An exposed tryptophan, several aliphatic side chains and a few charges sit close together at this site, so a binder has to cover nonpolar surface while leaving the charged groups water or polar partners. The site spans helices and loops of a STAS domain-containing protein from Acidobacteriota, and the binder is a nanobody (VHH). All structures and outcomes here come from structure prediction, with no measurement of binding.

Target sequence: MLTIGKRFEEAGAVTLSLAGKFSGGCIGELRRAIDAARRKHQQVVIDLGEVTLIDRPCLQFLADQIRRDIKLVNCPEYIQPWICRESSG

Starting nanobody: QVQLQESGGGLVQAGDSLRLSCAASGRTDGILGMGWFRQAPGKEREFVAASAYSLHYADSVKGRFTISRNNAKNTVYLQMNSLKPEDTAVYYCVAPEALTPLPYSDESIYDYWGQGTQVTVSS

The two are predicted to dock like this:
């Protein structure tokens, strides 16, 4: 089960902290949180530090969000080569 | 739902080569990797190799076995060279449903298992 926490930053940004299993059934909830932040003109940062499982639909979803200027932070090493390591190069 | 079907097993002499194949069918568009475990008679299953973002091998087969993939066919291959009698086992094709922090040698990460193909290496 995925838990999405919110941290509001003073610079008009919001950090969405993901914890638990990030599987395809969770994309809708995360997309809604991202869309809500965008409607408020907030910069969105996704914190992956407590993700314990991720499937391919979710990897693809994150790749799509990176192309839309969403930043990922605290990417676990087991995820990095699939999505995060390439962005650092 | 992913089904895995191994082929290519058989009886060979020590020093021979053998190539195993594993074809995935069903909902294969989500597959992140495929690999192989083996189980010798009276022993626990052990990791052999996996092809995911990178290639992973058990120490006992490094330099002798090579894993490769044909993504268009959703097929993984295990080229086994310099076979030894201790390589005698049932070889199982495996695939995980998702990525986890556990190592590829941990059998608990694999959600899909084939029926197995017998490899027998006589001395």

Residues are numbered sequentially along each chain, not by an antibody scheme. Edits always refer to the binder. Each variant is made from, and compared with, the parent sequence, meaning the best design so far.

The variant p.Ala52Gly + p.Tyr53Phe is predicted to be strongly deleterious. In the parent's CDR2, Ala52 rests on target Trp82, and Tyr53 on target Pro81 and Trp82. Removing a methyl and a hydroxyl leaves no reliable binding pose, which the contacts alone do not explain.

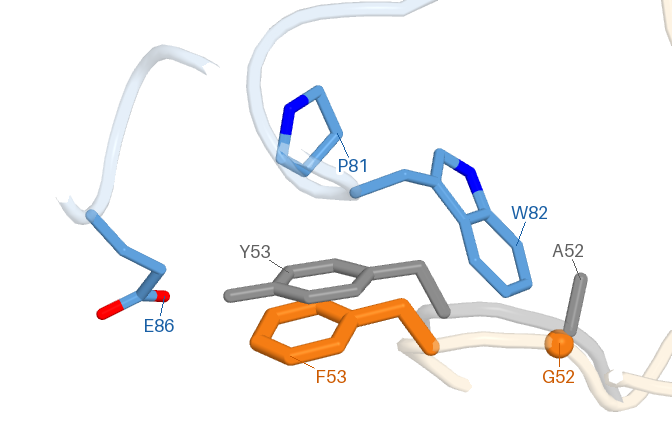
The edits p.Ala52Gly + p.Tyr53Phe, laid onto the parent's pose near target Pro81, Trp82 and Glu86, with old side chains gray, new ones orange and target residues blue. In every panel, a dashed line is a polar contact in that particular model; the text follows the consensus of the predictions, so the two can differ.

The pair p.Ala52Gly + p.Glu97Val is predicted to be beneficial and becomes the parent sequence. Gly52 only grazes target Trp82 and Arg85. In CDR3, Glu97 brushes target Asp55, and its replacement Val97 brushes Asp55 and Arg56. Removing a negative charge beside an aspartate may relieve repulsion, though neither edit is tested alone.

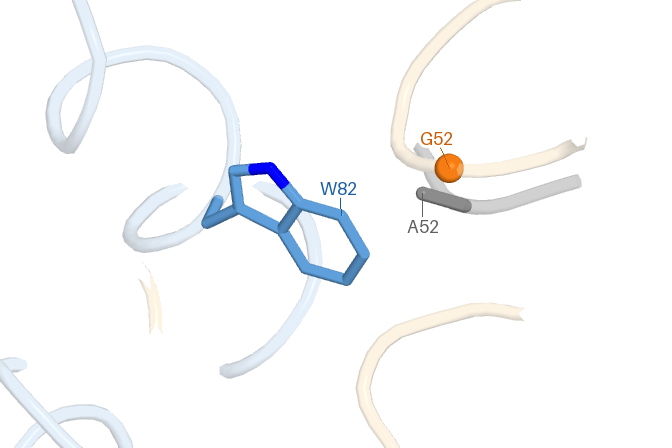
The edit p.Ala52Gly beside target Trp82.

For p.Ile31Val + p.Pro101Trp, the predicted effect is strongly deleterious. The parent's Ile31, in CDR1, makes a backbone hydrogen bond to target Arg56, while Pro101, in CDR3, lies against target Thr52 and Tyr78. The variant cannot be placed with confidence. Exchanging a compact, rigid proline for a bulky indole is the more drastic change and a plausible cause.

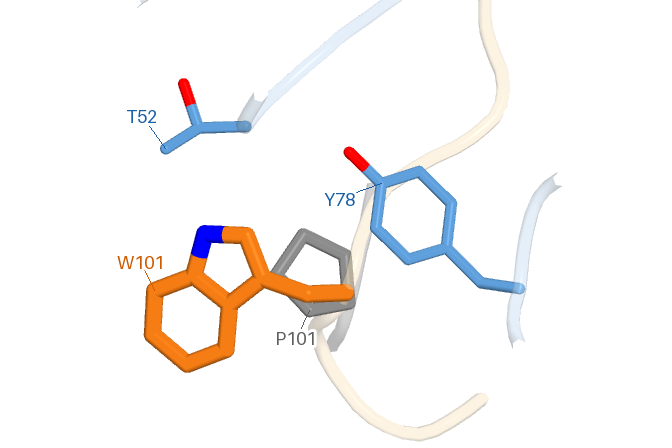
The edit p.Pro101Trp with target Thr52 and Tyr78.

The combination p.Tyr53Phe + p.His56Val is predicted to be beneficial, and both edits are carried forward. Phe53 covers target Pro81, Trp82 and Arg85 just as the tyrosine does, so that packing apparently needs no hydroxyl. Binder position 56, also in CDR2, has no lasting target contact either way. The new parent includes both edits of the first variant, which suggests that their effect depends on the surrounding sequence.

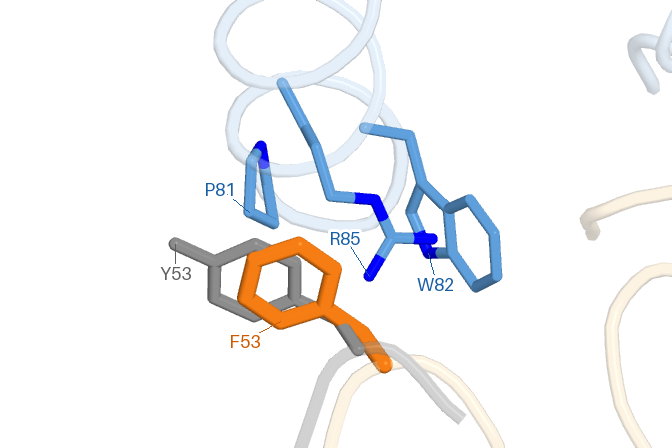
The edit p.Tyr53Phe with target Pro81, Trp82 and Arg85.

With p.Leu55Pro + p.Leu102Glu, the prediction is deleterious. Neither binder position, 55 in CDR2 or 102 in CDR3, makes steady contact with the target before or after. Any explanation is therefore indirect, such as proline restricting the backbone of the loop that carries Phe53.

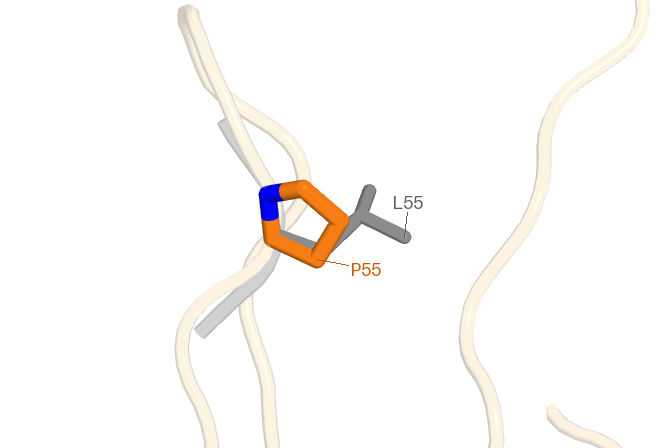
The edit p.Leu55Pro, with no target residue close enough to draw.

The variant p.Pro96Leu + p.Tyr104Leu is predicted to be neutral, and the parent sequence stays. Old and new side chains at these CDR3 positions all lack persistent target contacts, consistent with their tolerating substitution.

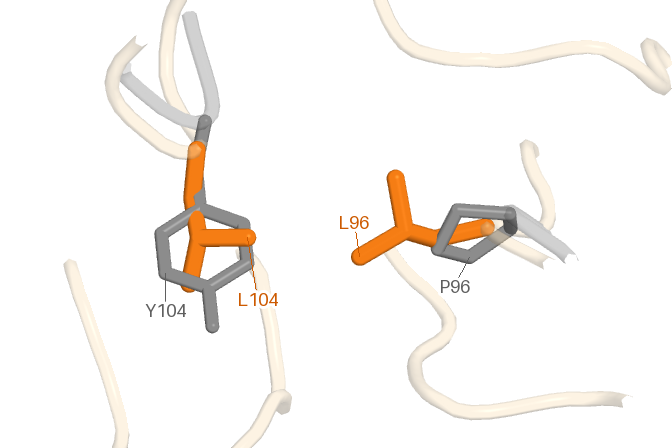
The edits p.Pro96Leu + p.Tyr104Leu, with no target residue within drawing range.

Together, p.Ile31Ser + p.Leu32Arg are predicted to be strongly deleterious. Beside Ile31 and its backbone bond, the parent's Leu32 nestles against target Asp55, Arg56 and Trp82. No dependable pose emerges once both CDR1 residues are polar. An arginine here would bring positive charge near target Arg56 and replace a hydrophobic partner of Trp82, either of which could be costly.

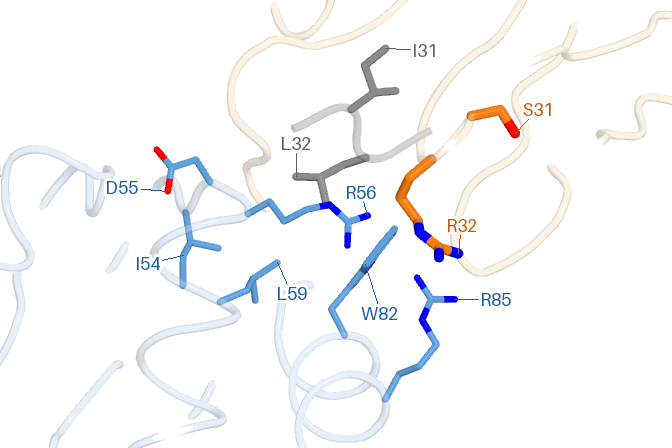
The edits p.Ile31Ser + p.Leu32Arg, laid onto the parent's pose near target Asp55, Arg56, Leu59 and Trp82.

A strongly deleterious effect is predicted for p.Ile31Asp + p.Phe53Tyr. Asp31 loses the backbone hydrogen bond to target Arg56 and only skims Arg56 and Trp82, whereas Tyr53 keeps the phenylalanine's contacts. The visible damage is thus in CDR1. Although aspartate can pair with arginine, a hydrophobic residue at position 31 may be better at holding this backbone in place.

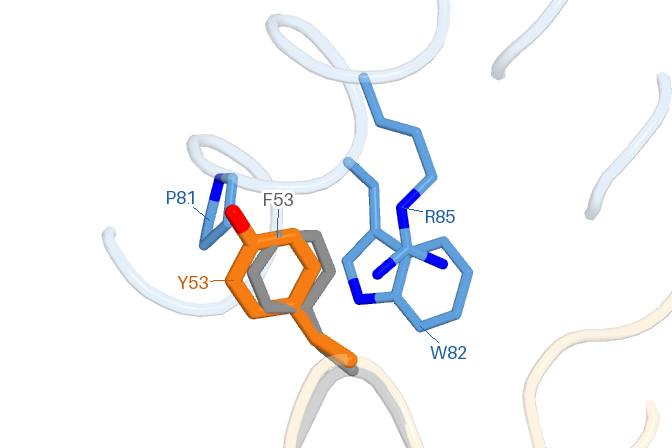
The edit p.Phe53Tyr with target Pro81, Trp82 and Arg85.

The CDR3 pair p.Val97Leu + p.Ala98Ser is predicted to be strongly deleterious. In the parent, Val97 lightly touches target Asp55 and Arg56, and Ala98 sits against target Leu53 and Asp55. Both replacements are a little larger, serine is also polar, and the pose becomes uncertain. This stretch may have little room to spare.

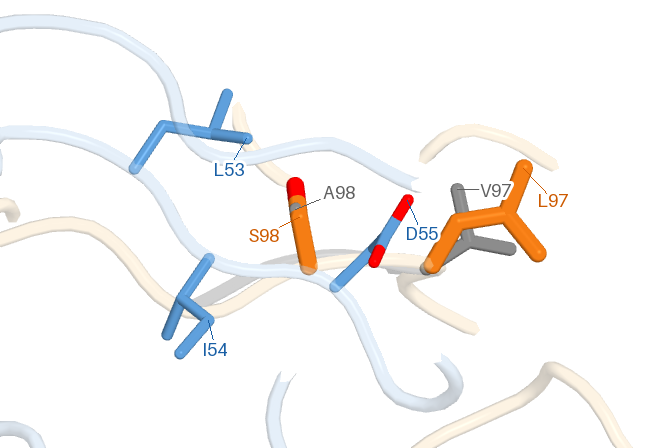
The edits p.Val97Leu + p.Ala98Ser near target Leu53, Ile54 and Asp55.

For p.Gly30Leu + p.Leu99Phe, the prediction is strongly deleterious, with no convincing pose. Gly30 in the parent's CDR1 just reaches target Arg56. Leu99 in CDR3 forms a backbone-to-backbone hydrogen bond with target Ile54 and fits among Ile54, Leu59, Tyr78 and Trp82. A phenyl ring may be too broad for that space, although losing glycine's flexibility could also matter.

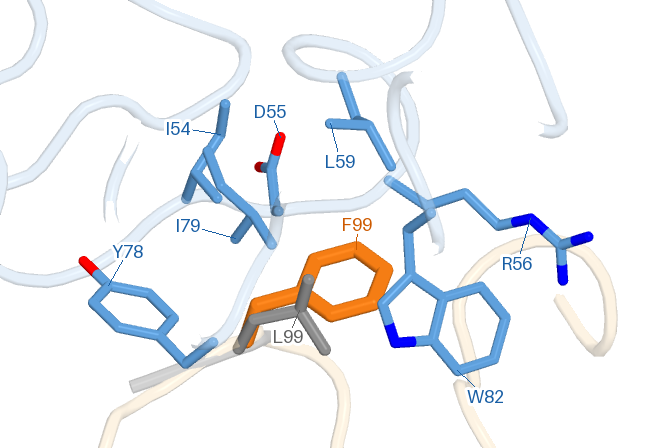
The edit p.Leu99Phe among target Ile54, Leu59, Tyr78, Ile79 and Trp82.

The conservative pair p.Leu32Ile + p.Leu99Val is predicted to be strongly deleterious. Ile32 keeps target Arg56 and Trp82 but loses Asp55. Val99 retains the backbone bond and most of the packing, but no longer reaches target Leu59. Both replacements are hydrophobic and branch next to the backbone, so shape and reach seem to matter as well as hydrophobicity.

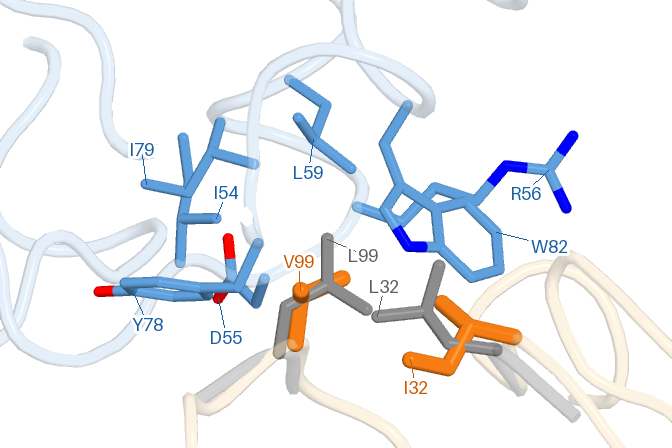
The edits p.Leu32Ile + p.Leu99Val near target Ile54, Asp55, Arg56, Leu59, Tyr78 and Trp82.

Combining p.Ile31Leu + p.Phe53Trp is predicted to be deleterious. Leu31 preserves the backbone bond to target Arg56, and Trp53 meets target Pro81, Trp82 and Arg85 as phenylalanine does. The larger ring gains no new partner, but the unchanged contacts do not account for the decline.

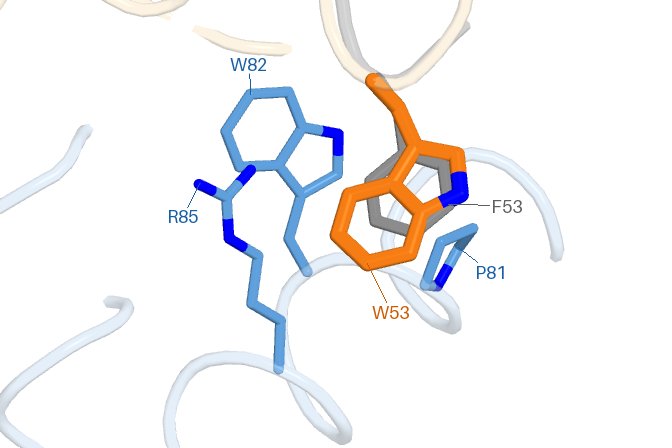
The edit p.Phe53Trp with target Pro81, Trp82 and Arg85.

The variant p.Ala98Val + p.Pro101Ile is predicted to be strongly deleterious. The parent's Ala98 adjoins target Leu53 and Asp55, and its Pro101 leans on target Tyr78. With larger, branched residues at both positions, no trustworthy pose remains. Crowding or a change in CDR3 shape could disturb Leu99, which lies between them.

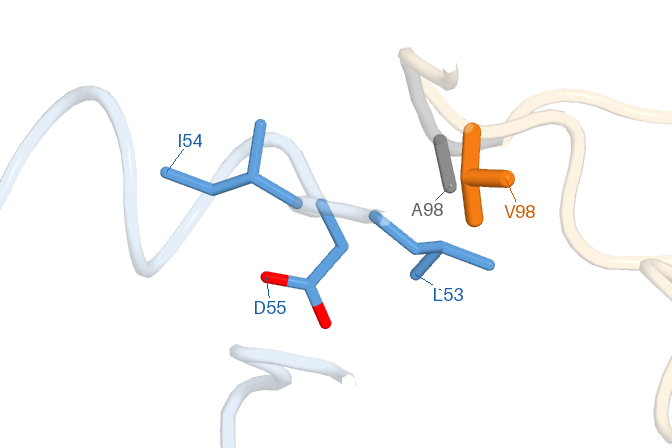
The edit p.Ala98Val near target Leu53, Ile54 and Asp55.

With p.Gly30Asp + p.Leu99Phe, the predicted effect is strongly deleterious. Gly30's light contact with target Arg56 and Leu99's hydrogen bond and packing give way to an unresolved pose, even though aspartate complements the arginine's charge. Phe99 is again suspect, but both variants containing it also replace Gly30, so the causes cannot be separated.

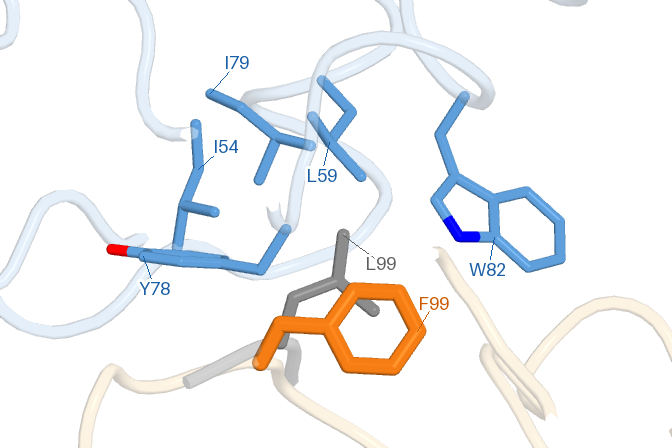
The edit p.Leu99Phe among target Ile54, Leu59, Tyr78, Ile79 and Trp82.

The set p.Gly30Lys + p.Gly52Ala + p.Leu99Tyr + p.Pro101Leu is predicted to be strongly deleterious, and it yields no credible pose. It introduces a positive charge near target Arg56, restores a methyl beside target Trp82, puts a polar aromatic into Leu99's hydrophobic niche and removes the proline from against target Tyr78. Several of these could contribute.

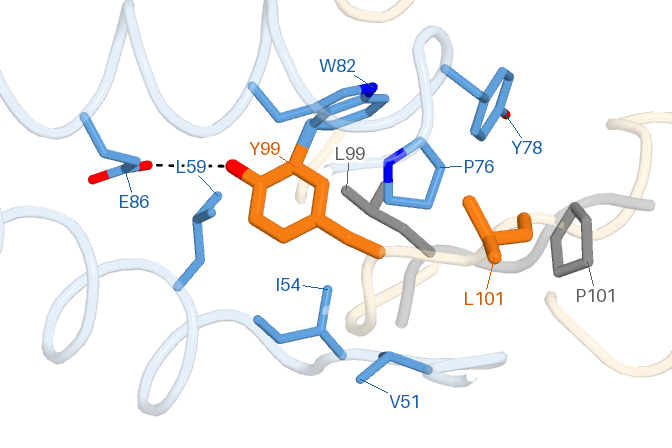
The edits p.Leu99Tyr + p.Pro101Leu near target Ile54, Leu59, Tyr78 and Trp82.

A strongly deleterious outcome is predicted for p.Leu32Gln + p.Ala98Tyr. The parent's Leu32 and Ala98 both touch target Asp55, with Leu32 also covering Arg56 and Trp82, and Ala98 covering Leu53. The variant has no well-defined pose. An amide may be a poor partner for the tryptophan, and tyrosine needs far more room than alanine.

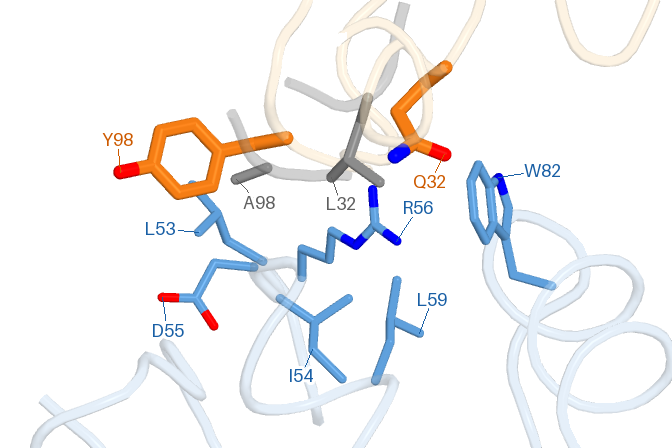
The edits p.Leu32Gln + p.Ala98Tyr near target Leu53, Asp55, Arg56 and Trp82.

The set p.Leu32Met + p.Pro96Leu + p.Leu102Glu + p.Tyr104Leu is predicted to be beneficial and becomes the parent sequence. Met32 keeps leucine's contacts with target Asp55, Arg56 and Trp82, and its flexible, unbranched chain may fit them better. The other edited positions still make no steady target contact. The edits at 96 and 104 are neutral as a pair, which points toward Met32 or Glu102 without isolating either. Binder Leu99 loses its contact with target Leu59, so that contact appears dispensable here.

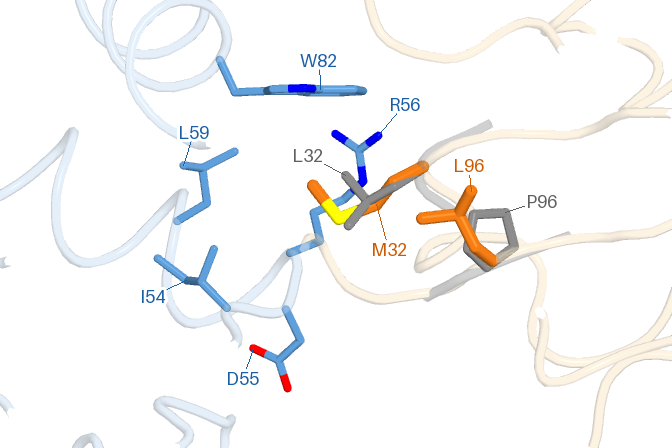
The edits p.Leu32Met + p.Pro96Leu, shown with target Ile54, Asp55, Arg56, Leu59 and Trp82.

This last variant is the best design overall, predicted to be far better than the start and to have a confidently modelled interface. It carries p.Leu32Met + p.Ala52Gly + p.Tyr53Phe + p.His56Val + p.Pro96Leu + p.Glu97Val + p.Leu102Glu + p.Tyr104Leu.

Final nanobody: QVQLQESGGGLVQAGDSLRLSCAASGRTDGIMGMGWFRQAPGKEREFVAASGFSLVYADSVKGRFTISRNNAKNTVYLQMNSLKPEDTAVYYCVALVALTPEPLSDESIYDYWGQGTQVTVSS

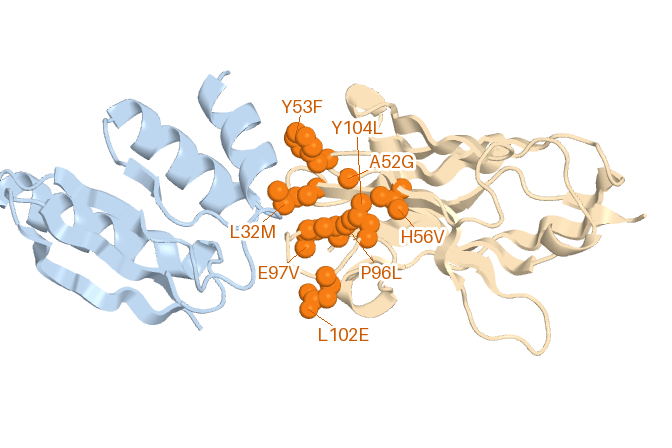
The whole final complex, with the target pale blue, the binder pale orange and side chains that differ from the start as orange spheres.

The predictions favor a binder that surrounds target Trp82 with nonpolar side chains: methionine or leucine at binder position 32, phenylalanine at 53 and leucine at 99. Backbone hydrogen bonds complete the arrangement, from binder Leu99 to target Ile54 and from binder Asp29 and Ile31 to target Arg56. Along CDR3, the preferred design keeps a small Ala98 against target Leu53 and Asp55, Thr100 against Leu53, and Pro101 against Thr52 and Tyr78. It also has glycine at 30 and 52, and an uncharged valine at 97, near target Asp55.

Because edits always come in combinations, the cautions about single positions are inferences. The predictions argue against polar or charged residues at binder positions 31 and 32, branching next to the backbone at 32 and 99, aromatics at 99, anything larger than alanine at 98, and replacing Gly30 or Pro101. Positions 56, 96, 102 and 104, which make no steady contact with the target, appear to leave more freedom.